# Mutating a nanobody against a cobalt-precorrin methyltransferase

The target is cobalt-precorrin-6Y C(5)-methyltransferase from Methanobacteriaceae, an enzyme of cobalamin (vitamin B12) biosynthesis; the chain shown may be one domain of it. The binder is a nanobody. Both are numbered sequentially along the chains shown here.

Target sequence: MTKKMNIVGIGPGDREYLTIGALETIENSDVLVGSKRSLEPFDYLDAQMVVLEPRDIPKTVKKAVSYLDDGFNVTILSTGDPGFSGMLKTMQKLSPKTKLNVIPGISSIQLASAKLQIPWDDANLITIHGGRAPTEKLLKELDENKKNIVLPNRHISELAEYLIDHGYSPEHEIIICEKLSYPDEQIVHVTLGEARQMEFGYMCIVVI

Starting binder sequence: EVQLVESGGGLVQAGGSLRLSCVASGISIGKLQLAWYRQPPGNERDWVATIVGPYIAYADSVKGRFTVSRDNAKNTLYLQMNSLEPEDTATYYCWDRRTKIWGQGTLVTVSS

Modelled complex:
Amino acid sequence: MTKKMNIVGIGPGDREYLTIGALETIENSDVLVGSKRSLEPFDYLDAQMVVLEPRDIPKTVKKAVSYLDDGFNVTILSTGDPGFSGMLKTMQKLSPKTKLNVIPGISSIQLASAKLQIPWDDANLITIHGGRAPTEKLLKELDENKKNIVLPNRHISELAEYLIDHGYSPEHEIIICEKLSYPDEQIVHVTLGEARQMEFGYMCIVVI
Amino acid sequence: EVQLVESGGGLVQAGGSLRLSCVASGISIGKLQLAWYRQPPGNERDWVATIVGPYIAYADSVKGRFTVSRDNAKNTLYLQMNSLEPEDTATYYCWDRRTKIWGQGTLVTVSS
């Protein structure tokens, strides 16, 4: 039977959103692969730790596959859920022949939905890609008849400015969720006019 | 029960300064998402400034002249208004976005 590589969603941050199945899989692993931050809560384990840096993703995936080929239980940690801006797509691209065991995690969009009490099964889910003009695609993807739950890949002030410049009212209300599940979590209801002057950190969800 | 009470309004000469206060009761001011609005005579309420957590924003018409701040020990939101102009004449309101509660307002009149 071909050994499978585990891809485990660890949730948005706080341990309370780590599923029982995720924890069991992690605790049974010989090798854990993830960002330094993702690995840190599991430092109590004897597993071999392999740090995944953004510049070294292909190299690190090769190393993980090498451990898997040697018969070790290998687990890649994915923030949130592997299927939403997580490691699932990355593994399919970089190692398409590797058999996967994908353990879901709590996505930040699910947590935002819960905290805001906004149903997400008919929401429009949008990820903003990097690059010079990613915001033009946002205008085409926004659906004015739905809640749009957006994972931005840039400063929210720039997003707000762009929307205003392209026909949105400065009085249009949005919700910004910053660092959900962390102690310094912020959920703010602001207009686009307000948001363009505010500096939000990394790890935001925006509801438009 | 959350209540917001503004004070500090009055008559001031153009170019002058005034500091408005908004005292919160029933909750710590640090848990509120507060804004100042103003309603010029015969007009709709206009947004002036917002302070929410560490974030602050101002309307273009007041940026550089007005400063919003808060004092958690006094449970009070402030609006420092400098370089006042006759166009700043309005009833000023404190508003909390989370509770949707308005204060009763304080009148500011700026004479030339």
């Amino acid at each position: 039977m071909t050994k499978k590589m585990n891809i485990v969603g660890i949730g948005p941050g706080d341990r309370e959103y780590l599923t029982i199945g995720a924890l069991e899989t992690i605790e049974n692993s010989d090798v854990l692969v993830g960002s330094k931050r993702s690995l840190e809560p599991f430092d109590y384990l004897d597993a071999q730790m392999v740090v995944l840096e953004p510049r070294d993703i292909p190299k690190t995936v090769k190393k993980a596959v090498s451990y898997l080929d040697d018969g070790f239980n290998v687990t890649i940690l994915s923030t949130g859920d592997p299927g939403f801006s997580g490691m699932l797509k990355t593994m399919q691209k970089l190692s398409p022949k590797t058999k996967l065991n994908v353990i879901p995690g709590i996505s930040s969009i699910q947590l935002a939905s819960a905290k805001l009490q906004i149903p997400w099964d008919d929401a429009n889910l949008i990820t903003i890609h990097g690059g010079r003009a990613p915001t033009e695609k946002l205008l085409k993807e926004l659906d004015e008849n739905k809640k749009n739950i957006v994972l931005p890949n840039r400063h929210i002030s720039e997003l707000a400015e762009y929307l205003i410049d392209h026909g949105y009212s400065p009085e249009h209300e949005i919700i910004i969720c910053e660092k959900l599940s962390y102690p310094d979590e912020q959920i703010v209801h602001v207009t686009l006019g307000e948001a363009r002057q505010m500096e939000f950190g990394y790890m935001c969800i925006v509801v438009i | 029960e959350v209540q917001l009470v503004e004070s500090g309004g009055g008559l001031v000469q153009a170019g002058g300064s005034l500091r408005l206060s908004c005292v919160a009761s029933g909750i710590s001011i640090g848990k509120l998402q507060l804004a100042w609005y103003r309603q010029p005579p015969g007009n709709e309420r206009d947004w002036v400034a917002t302070i929410v957590g560490p974030y602050i924003a101002y309307a273009d018409s007041v940026k550089g002249r007005f400063t919003v701040s808060r004092d958690n020990a006094k449970n009070t939101l402030y609006l420092q208004m400098n370089s006042l102009e006759p166009e700043d004449t309005a009833t000023y309101y404190c508003w909390d976005r989370r509770t949707k509660i308005w204060g009763q307002g304080t009148l500011v009149t700026v004479s030339s």

Everything below is computed, not measured: the structures are models, and each change in binding reflects how a structure prediction model rates that variant's interface.

On the target, the starting nanobody meets Glu178, Ile187, Val188 and His189 on strands, Glu194 and Gln197 on a helix, and Met198, Glu199 and Phe200 in a loop. On the binder, CDR2 supplies most of the contacts. Thr50 hydrogen-bonds to Glu194, Val52 packs against Val188, Tyr55 hydrogen-bonds to Glu178 and covers the loop, and Ala57 and Tyr58 sit by Gln197. Gln33 in CDR1, Trp47 in the framework and Arg97 in CDR3 complete the interface. Each mutant is compared with the parent, the best design so far.

## 1. Mutant A57F/Y58N

The A57F/Y58N variant's affinity probably sinks far below the parent's. In the parent, Ala57 of CDR2 packs against target Glu194 and Gln197, while the backbone of Tyr58 hydrogen-bonds to Gln197. The mutant has no reliable modelled pose, so its new contacts are unknown. Phenylalanine is much larger than alanine and may not fit so close to the helix, though the two mutations are not separated. The parent is unchanged.

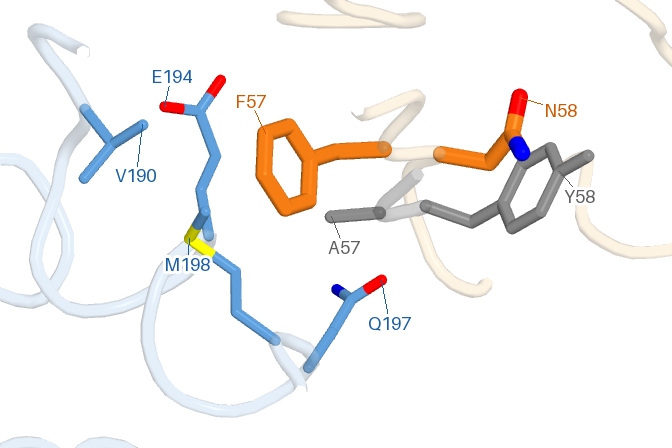
A57F and Y58N, with the old side chains in gray, the new ones in orange and target residues Val190, Glu194, Gln197 and Met198 in blue. In every panel, a dashed line is a polar contact in that particular model; the description keeps to bonds found in a majority of the models.

## 2. Mutant T50P/Y55R

For binding to the target, T50P/Y55R is predicted to be strongly detrimental. Thr50 gives the parent a hydrogen bond to target Glu194, and Tyr55 gives one to Glu178 as well as packing on Met198, Glu199 and Phe200. The model does not settle on a pose for the mutant. Proline's side chain cannot hydrogen-bond, which may cost the link to Glu194; the part played by Arg55 cannot be told from this pair. The parent stays.

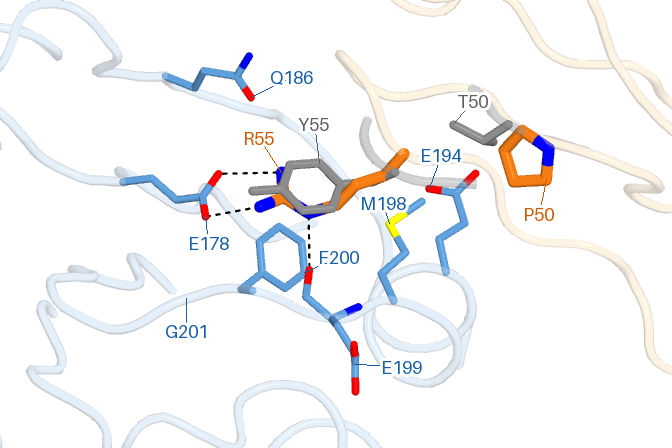
T50P and Y55R beside target residues Glu178, Glu194, Met198 and Phe200.

## 3. Mutant Y58L

On the matter of Y58L, binding is predicted to be essentially unaffected. The one listed contact of Tyr58 is a hydrogen bond from its backbone to target Gln197, and Leu58 makes the same one. The likely reason is that a bond made by the backbone survives a change of side chain. With no gain to carry forward, the parent keeps Tyr58.

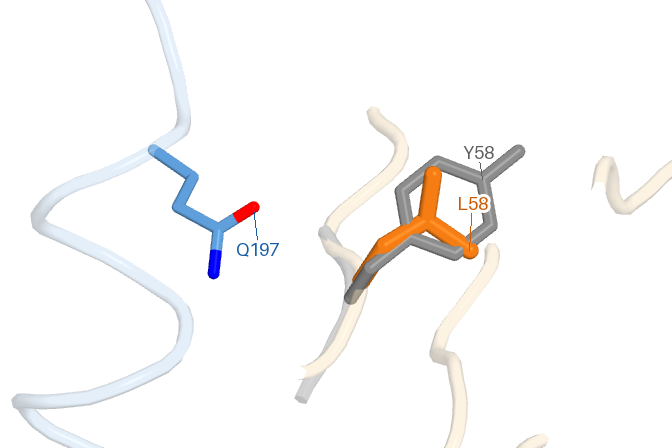
Y58L at the edge of CDR2, beside target residue Gln197.

## 4. Mutant G53T/A57H/R97H

The G53T/A57H/R97H variant's affinity probably falls far below the parent's. Gly53 only grazes target Gln186, and Ala57 packs on Glu194 and Gln197. Arg97 does more: it forms a salt bridge with Glu194, packs on His189 and hydrogen-bonds to that residue's backbone. The mutant's own contacts cannot be read with confidence. Histidine is less dependably charged than arginine, so it may serve Glu194 less well in this pose, but three mutations share the loss. The parent is retained.

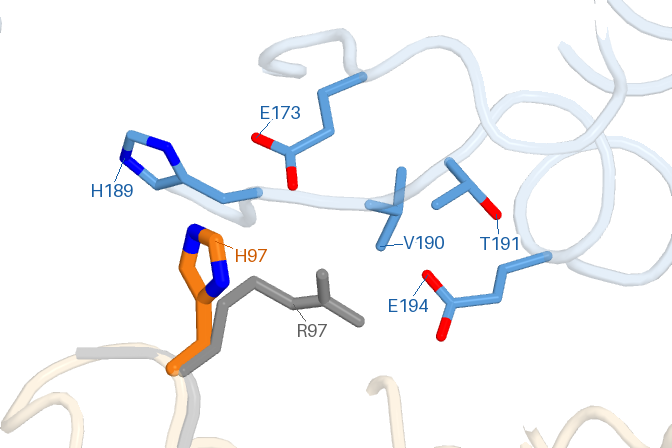
R97H, with the variant laid onto the parent's pose, beside target residues His189, Val190 and Glu194.

## 5. Mutant Y55W

For binding to the target, Y55W is predicted to be about neutral. Tyr55 hydrogen-bonds to target Glu178 and packs on Met198, Glu199 and Phe200. Trp55 gives up the bond to Glu178 but packs on that residue, Gln186, Val188, Met198 and Phe200, and its side chain hydrogen-bonds to the backbone of Glu199. The broader aromatic surface probably offsets the lost polar contact. The parent keeps Tyr55.

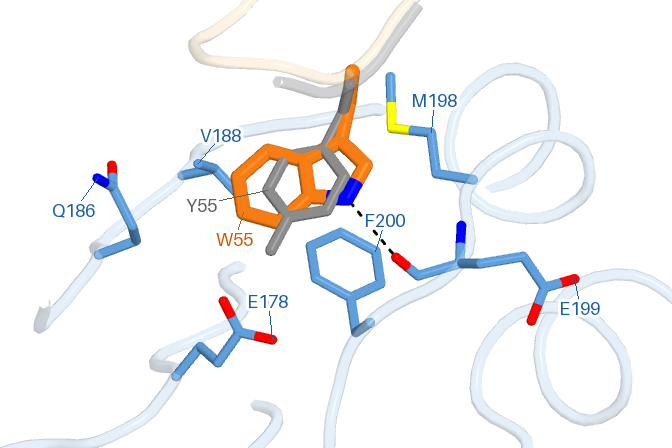
Y55W against target residues Glu178, Gln186, Val188, Met198 and Phe200.

## 6. Mutant T50V/A57L

On the matter of T50V/A57L, binding is predicted to suffer badly. The parent's Thr50 both hydrogen-bonds to and packs on target Glu194; Ala57 packs on Glu194 and Gln197. No trustworthy pose emerges for the mutant. Valine is close to threonine in size but lacks its hydroxyl group, so the bond to Glu194 is probably lost, while Leu57 adds bulk nearby. The pair does not show which matters more, and the parent stands.

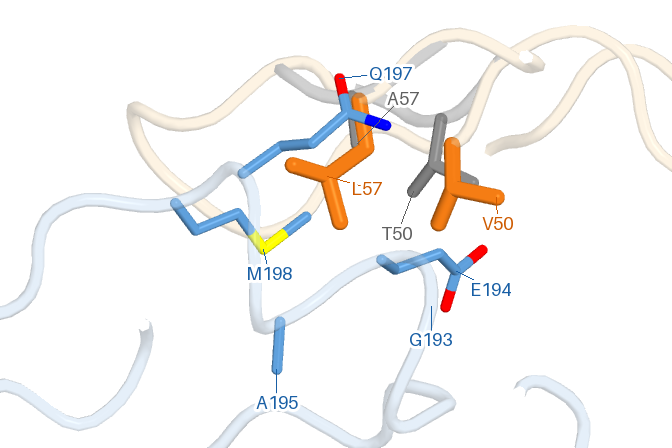
T50V and A57L, laid onto the parent's pose, near target residues Glu194, Gln197 and Met198.

## 7. Mutant Y55F/A57L/Y58I

The Y55F/A57L/Y58I variant's affinity probably drops far below the parent's. Phe55 lacks the hydroxyl of Tyr55, which bonds to target Glu178 in the parent. Ala57 packs on Glu194 and Gln197, and Tyr58 reaches Gln197 through its backbone. The mutant's pose is too uncertain to compare. Y55W does without the Glu178 bond at no predicted cost, and Y58L is tolerated, so the added bulk of Leu57 is a reasonable suspect, though not an isolated one. The parent remains.

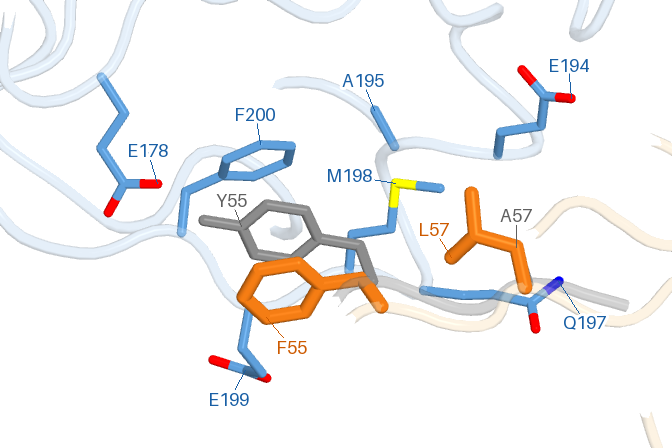
Y55F and A57L, laid onto the parent's pose, with target residues Glu178, Glu194, Gln197 and Phe200.

## 8. Mutant Q33W/T50A/Y58F

For binding to the target, Q33W/T50A/Y58F is predicted to be detrimental. In the parent, the side chain of Gln33 in CDR1 hydrogen-bonds to the backbone of target Ile187 and His189 and packs on Val188. Thr50 bonds to Glu194, and the backbone of Tyr58 to Gln197. The model leaves the mutant's contacts unresolved. Tryptophan and alanine are poorer hydrogen-bonding residues than the two they replace, which may explain the loss, without dividing it between them. The parent is kept.

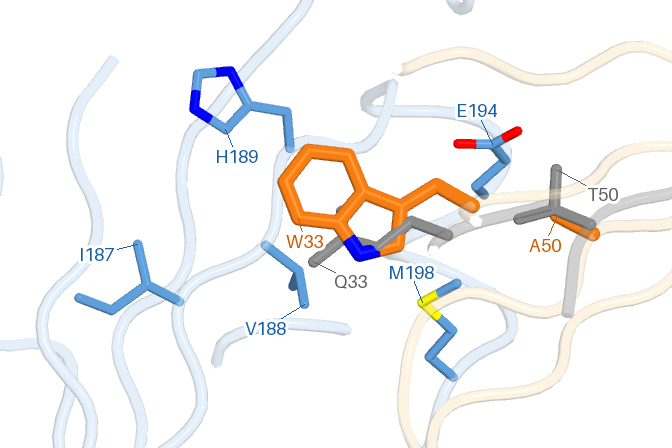
Q33W and T50A, facing target residues Ile187, Val188, His189 and Glu194.

## 9. Mutant T50E/V52M/Y55K

On the matter of T50E/V52M/Y55K, binding is predicted to suffer severely. Thr50 touches target Glu194, Val52 packs on Val188, and Tyr55 links Glu178 to the Met198–Phe200 loop. The model offers no dependable picture of the replacements. Glu50 would bring a negative charge towards the negative Glu194, and repulsion there may contribute. The effects of Met52 and Lys55 remain hidden behind it. The parent is not replaced.

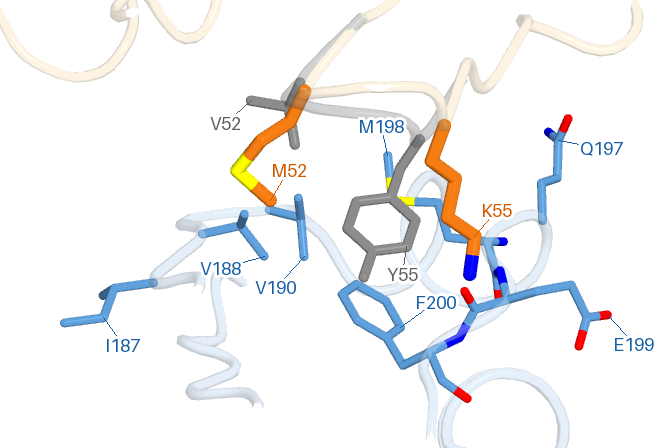
V52M and Y55K, laid onto the parent's pose, with target residues Val188, Met198, Glu199 and Phe200.

## 10. Mutant V52T/Y55P/A57V

The V52T/Y55P/A57V variant's affinity probably lies far below the parent's. The parent places Val52 on target Val188, Tyr55 on Glu178 and the loop, and Ala57 on Glu194 and Gln197. How the mutant would sit is unclear from its model. Pro55 offers neither an aromatic ring nor a polar side-chain group, so it probably replaces little of what Tyr55 does. The other two mutations may also contribute. The parent carries on.

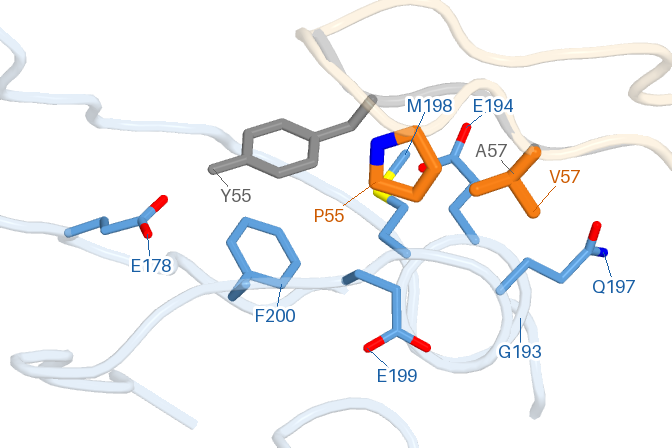
Y55P and A57V, laid onto the parent's pose, near target residues Glu178, Glu194, Gln197 and Phe200.

## 11. Mutant K31N/Y55R

For binding to the target, K31N/Y55R is predicted to be beneficial. Neither Lys31 nor Asn31 in CDR1 holds a lasting contact with the target. At position 55, tyrosine's hydrogen bond to Glu178 gives way to a salt bridge from arginine, which also hydrogen-bonds to Gln186 and to the backbone of Glu199 and still packs on Met198 and Phe200. Arginine's positive charge probably suits the acidic Glu178, although K31N is not tested alone. This mutant becomes the parent.

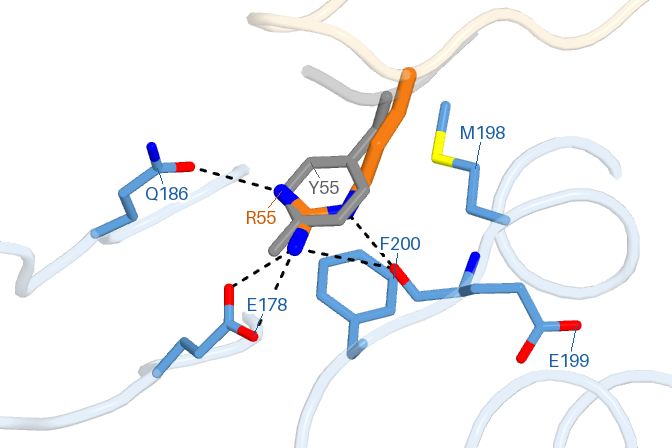
Y55R among target residues Glu178, Gln186, Met198, Glu199 and Phe200.

## 12. Mutant R55Y/Y58F

On the matter of R55Y/Y58F, binding is predicted to suffer. Arg55 loses its salt bridge with target Glu178 and its bond to Gln186; Tyr55 returns with a hydrogen bond to Glu178 and packing on Met198, Glu199 and Phe200. Phe58 keeps the backbone hydrogen bond to Gln197. The loss of a charged partner for Glu178 is the likelier cause, but the paired design leaves some doubt. The parent keeps Arg55 and Tyr58.

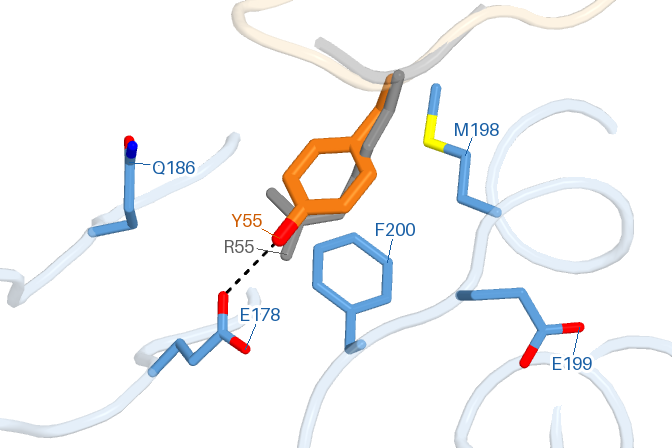
R55Y beside target residues Glu178, Gln186, Met198 and Phe200.

## 13. Mutant V52I/R55S/Y58L

The V52I/R55S/Y58L variant's affinity probably sinks far below the parent's. Val52 packs on target Val188, Arg55 holds Glu178, Gln186 and the loop, and Tyr58 bonds to Gln197 through its backbone. The mutant's arrangement cannot be modelled with confidence. Serine is short and uncharged, so it cannot form arginine's salt bridge with Glu178, a plausible main cause that this triple mutant does not isolate. The parent is unaltered.

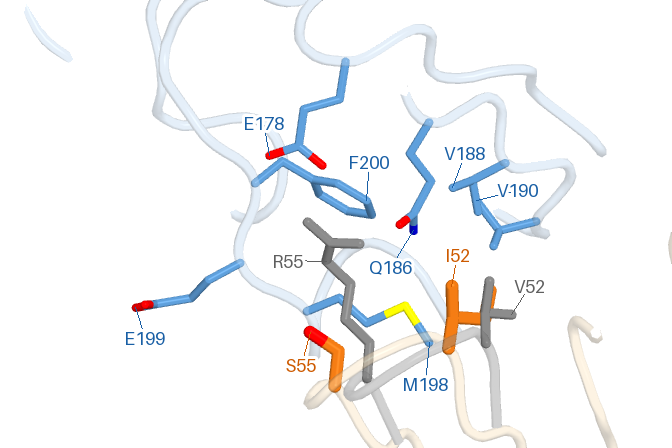
V52I and R55S, with target residues Glu178, Gln186, Val188, Met198 and Phe200.

## 14. Mutant I56T

For binding to the target, I56T is predicted to be beneficial. Ile56 in CDR2 comes only loosely near target Gln197 and Met198, and Thr56 does just the same. Because the mutation stands alone, the predicted gain belongs to it, but the contacts do not explain it. Threonine is smaller and more polar than isoleucine; whether that matters here is open. The mutant becomes the parent, now carrying Asn31, Arg55 and Thr56.

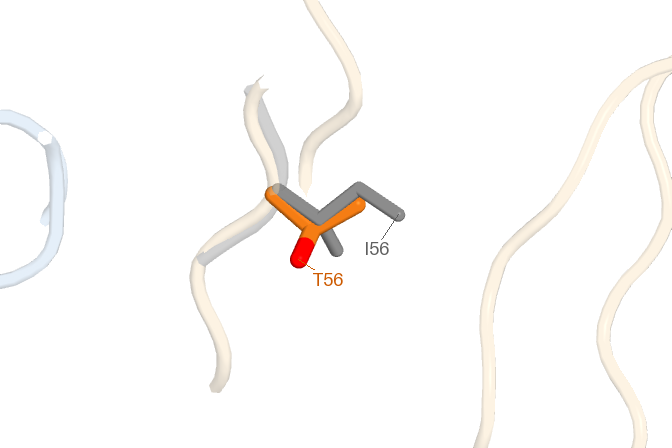
I56T in CDR2, where no target residue lies close enough to be drawn.

## 15. Mutant L32Q/V52W

On the matter of L32Q/V52W, binding is predicted to suffer badly. Leu32 in CDR1 has no lasting target contact, whereas Val52 packs on target Val188. The model yields no firm position for either new side chain. Tryptophan is far bulkier than valine and may not fit the parent's pose, but Gln32, a polar residue in place of a hydrophobic one, could equally be at fault. The parent retains Leu32 and Val52.

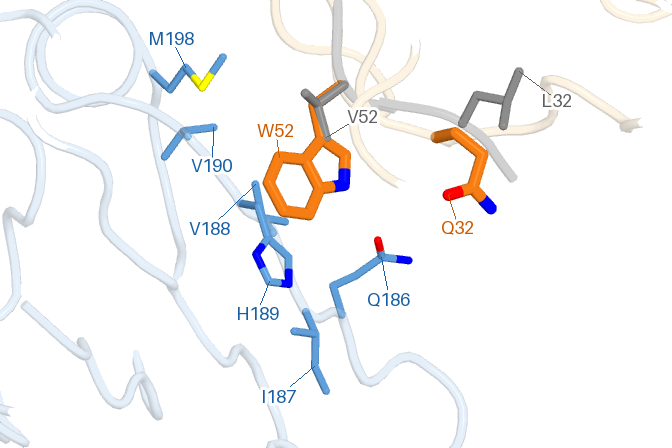
L32Q and V52W, laid onto the parent's pose, near target residues Gln186, Val188, His189 and Met198.

## 16. Mutant V52W/P54G/R97G

The V52W/P54G/R97G variant's affinity probably rises above the parent's. Trp52 packs on target Val188, Met198 and Phe200, where Val52 reached only Val188. Position 54 has no lasting contact before or after. Gly97 merely grazes His189, losing arginine's salt bridge with Glu194.

The whole pose shifts. Asn31 gains a backbone hydrogen bond to Gln186, and Tyr37 now bonds to and packs on Glu194. Gln33 loses its bond to the backbone of Ile187, and Trp47 and Thr50 lose theirs to Glu194. Trp52's large aromatic surface probably helps to pay for these losses, but the three mutations cannot be credited separately. This mutant becomes the parent.

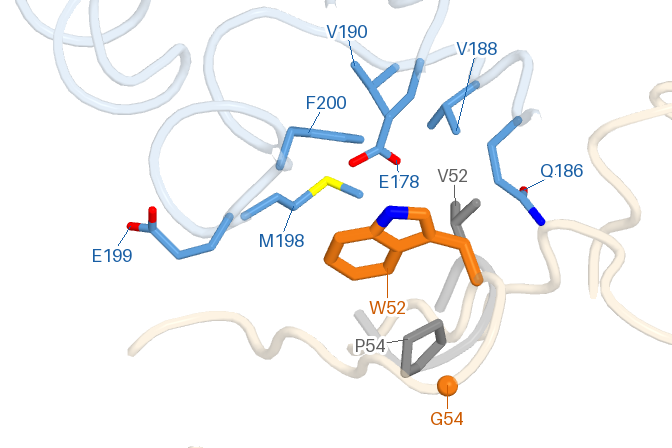
V52W and P54G, with target residues Val188, Met198, Glu199 and Phe200.

## The resulting design

The last mutant is the best design overall. It differs from the start by K31N, V52W, P54G, Y55R, I56T and R97G, and its predicted binding is far better. Confidence in its modelled interface is moderate.

Final binder sequence: EVQLVESGGGLVQAGGSLRLSCVASGISIGNLQLAWYRQPPGNERDWVATIWGGRTAYADSVKGRFTVSRDNAKNTLYLQMNSLEPEDTATYYCWDGRTKIWGQGTLVTVSS

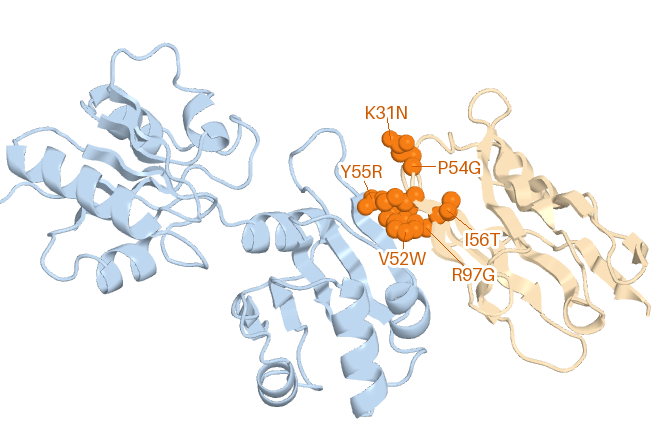
The whole final complex, with the target in pale blue, the binder in pale orange and the side chains that differ from the start as orange spheres.

## What this target wants from a binder

The predictions favor a CDR2 that combines charge with aromatic surface. Position 55 faces the acidic Glu178, and a long, positively charged arginine looks best there. Tyrosine and tryptophan appear serviceable; serine and proline appear only in failing combinations. Lysine does too, so charge alone may not be enough.

Position 52 faces Val188, near Met198 and Phe200. A large aromatic side chain is favored there, but only in the shifted pose that accompanies P54G and R97G; with L32Q, the same tryptophan accompanies a large predicted loss.

Position 57 is best kept small. Phenylalanine, histidine, leucine and valine all coincide with large predicted losses, though never alone. Threonine is the safe choice at position 50, since proline, valine, alanine and glutamate all appear in weaker mutants, and a polar glutamine at position 33 still bonds to the backbone of His189 in the final model.

Position 58 works through its backbone, so its side chain seems freer to vary. Threonine at position 56 is favored for reasons the contacts do not show. Glu194 wants a hydrogen-bonding partner, but which one depends on the pose: Arg97, Thr50 and Trp47 at the start, Tyr37 at the end. Above all, the predictions advise against bulk beside the helix, negative charge near Glu194, and judging a mutation apart from the pose that holds it.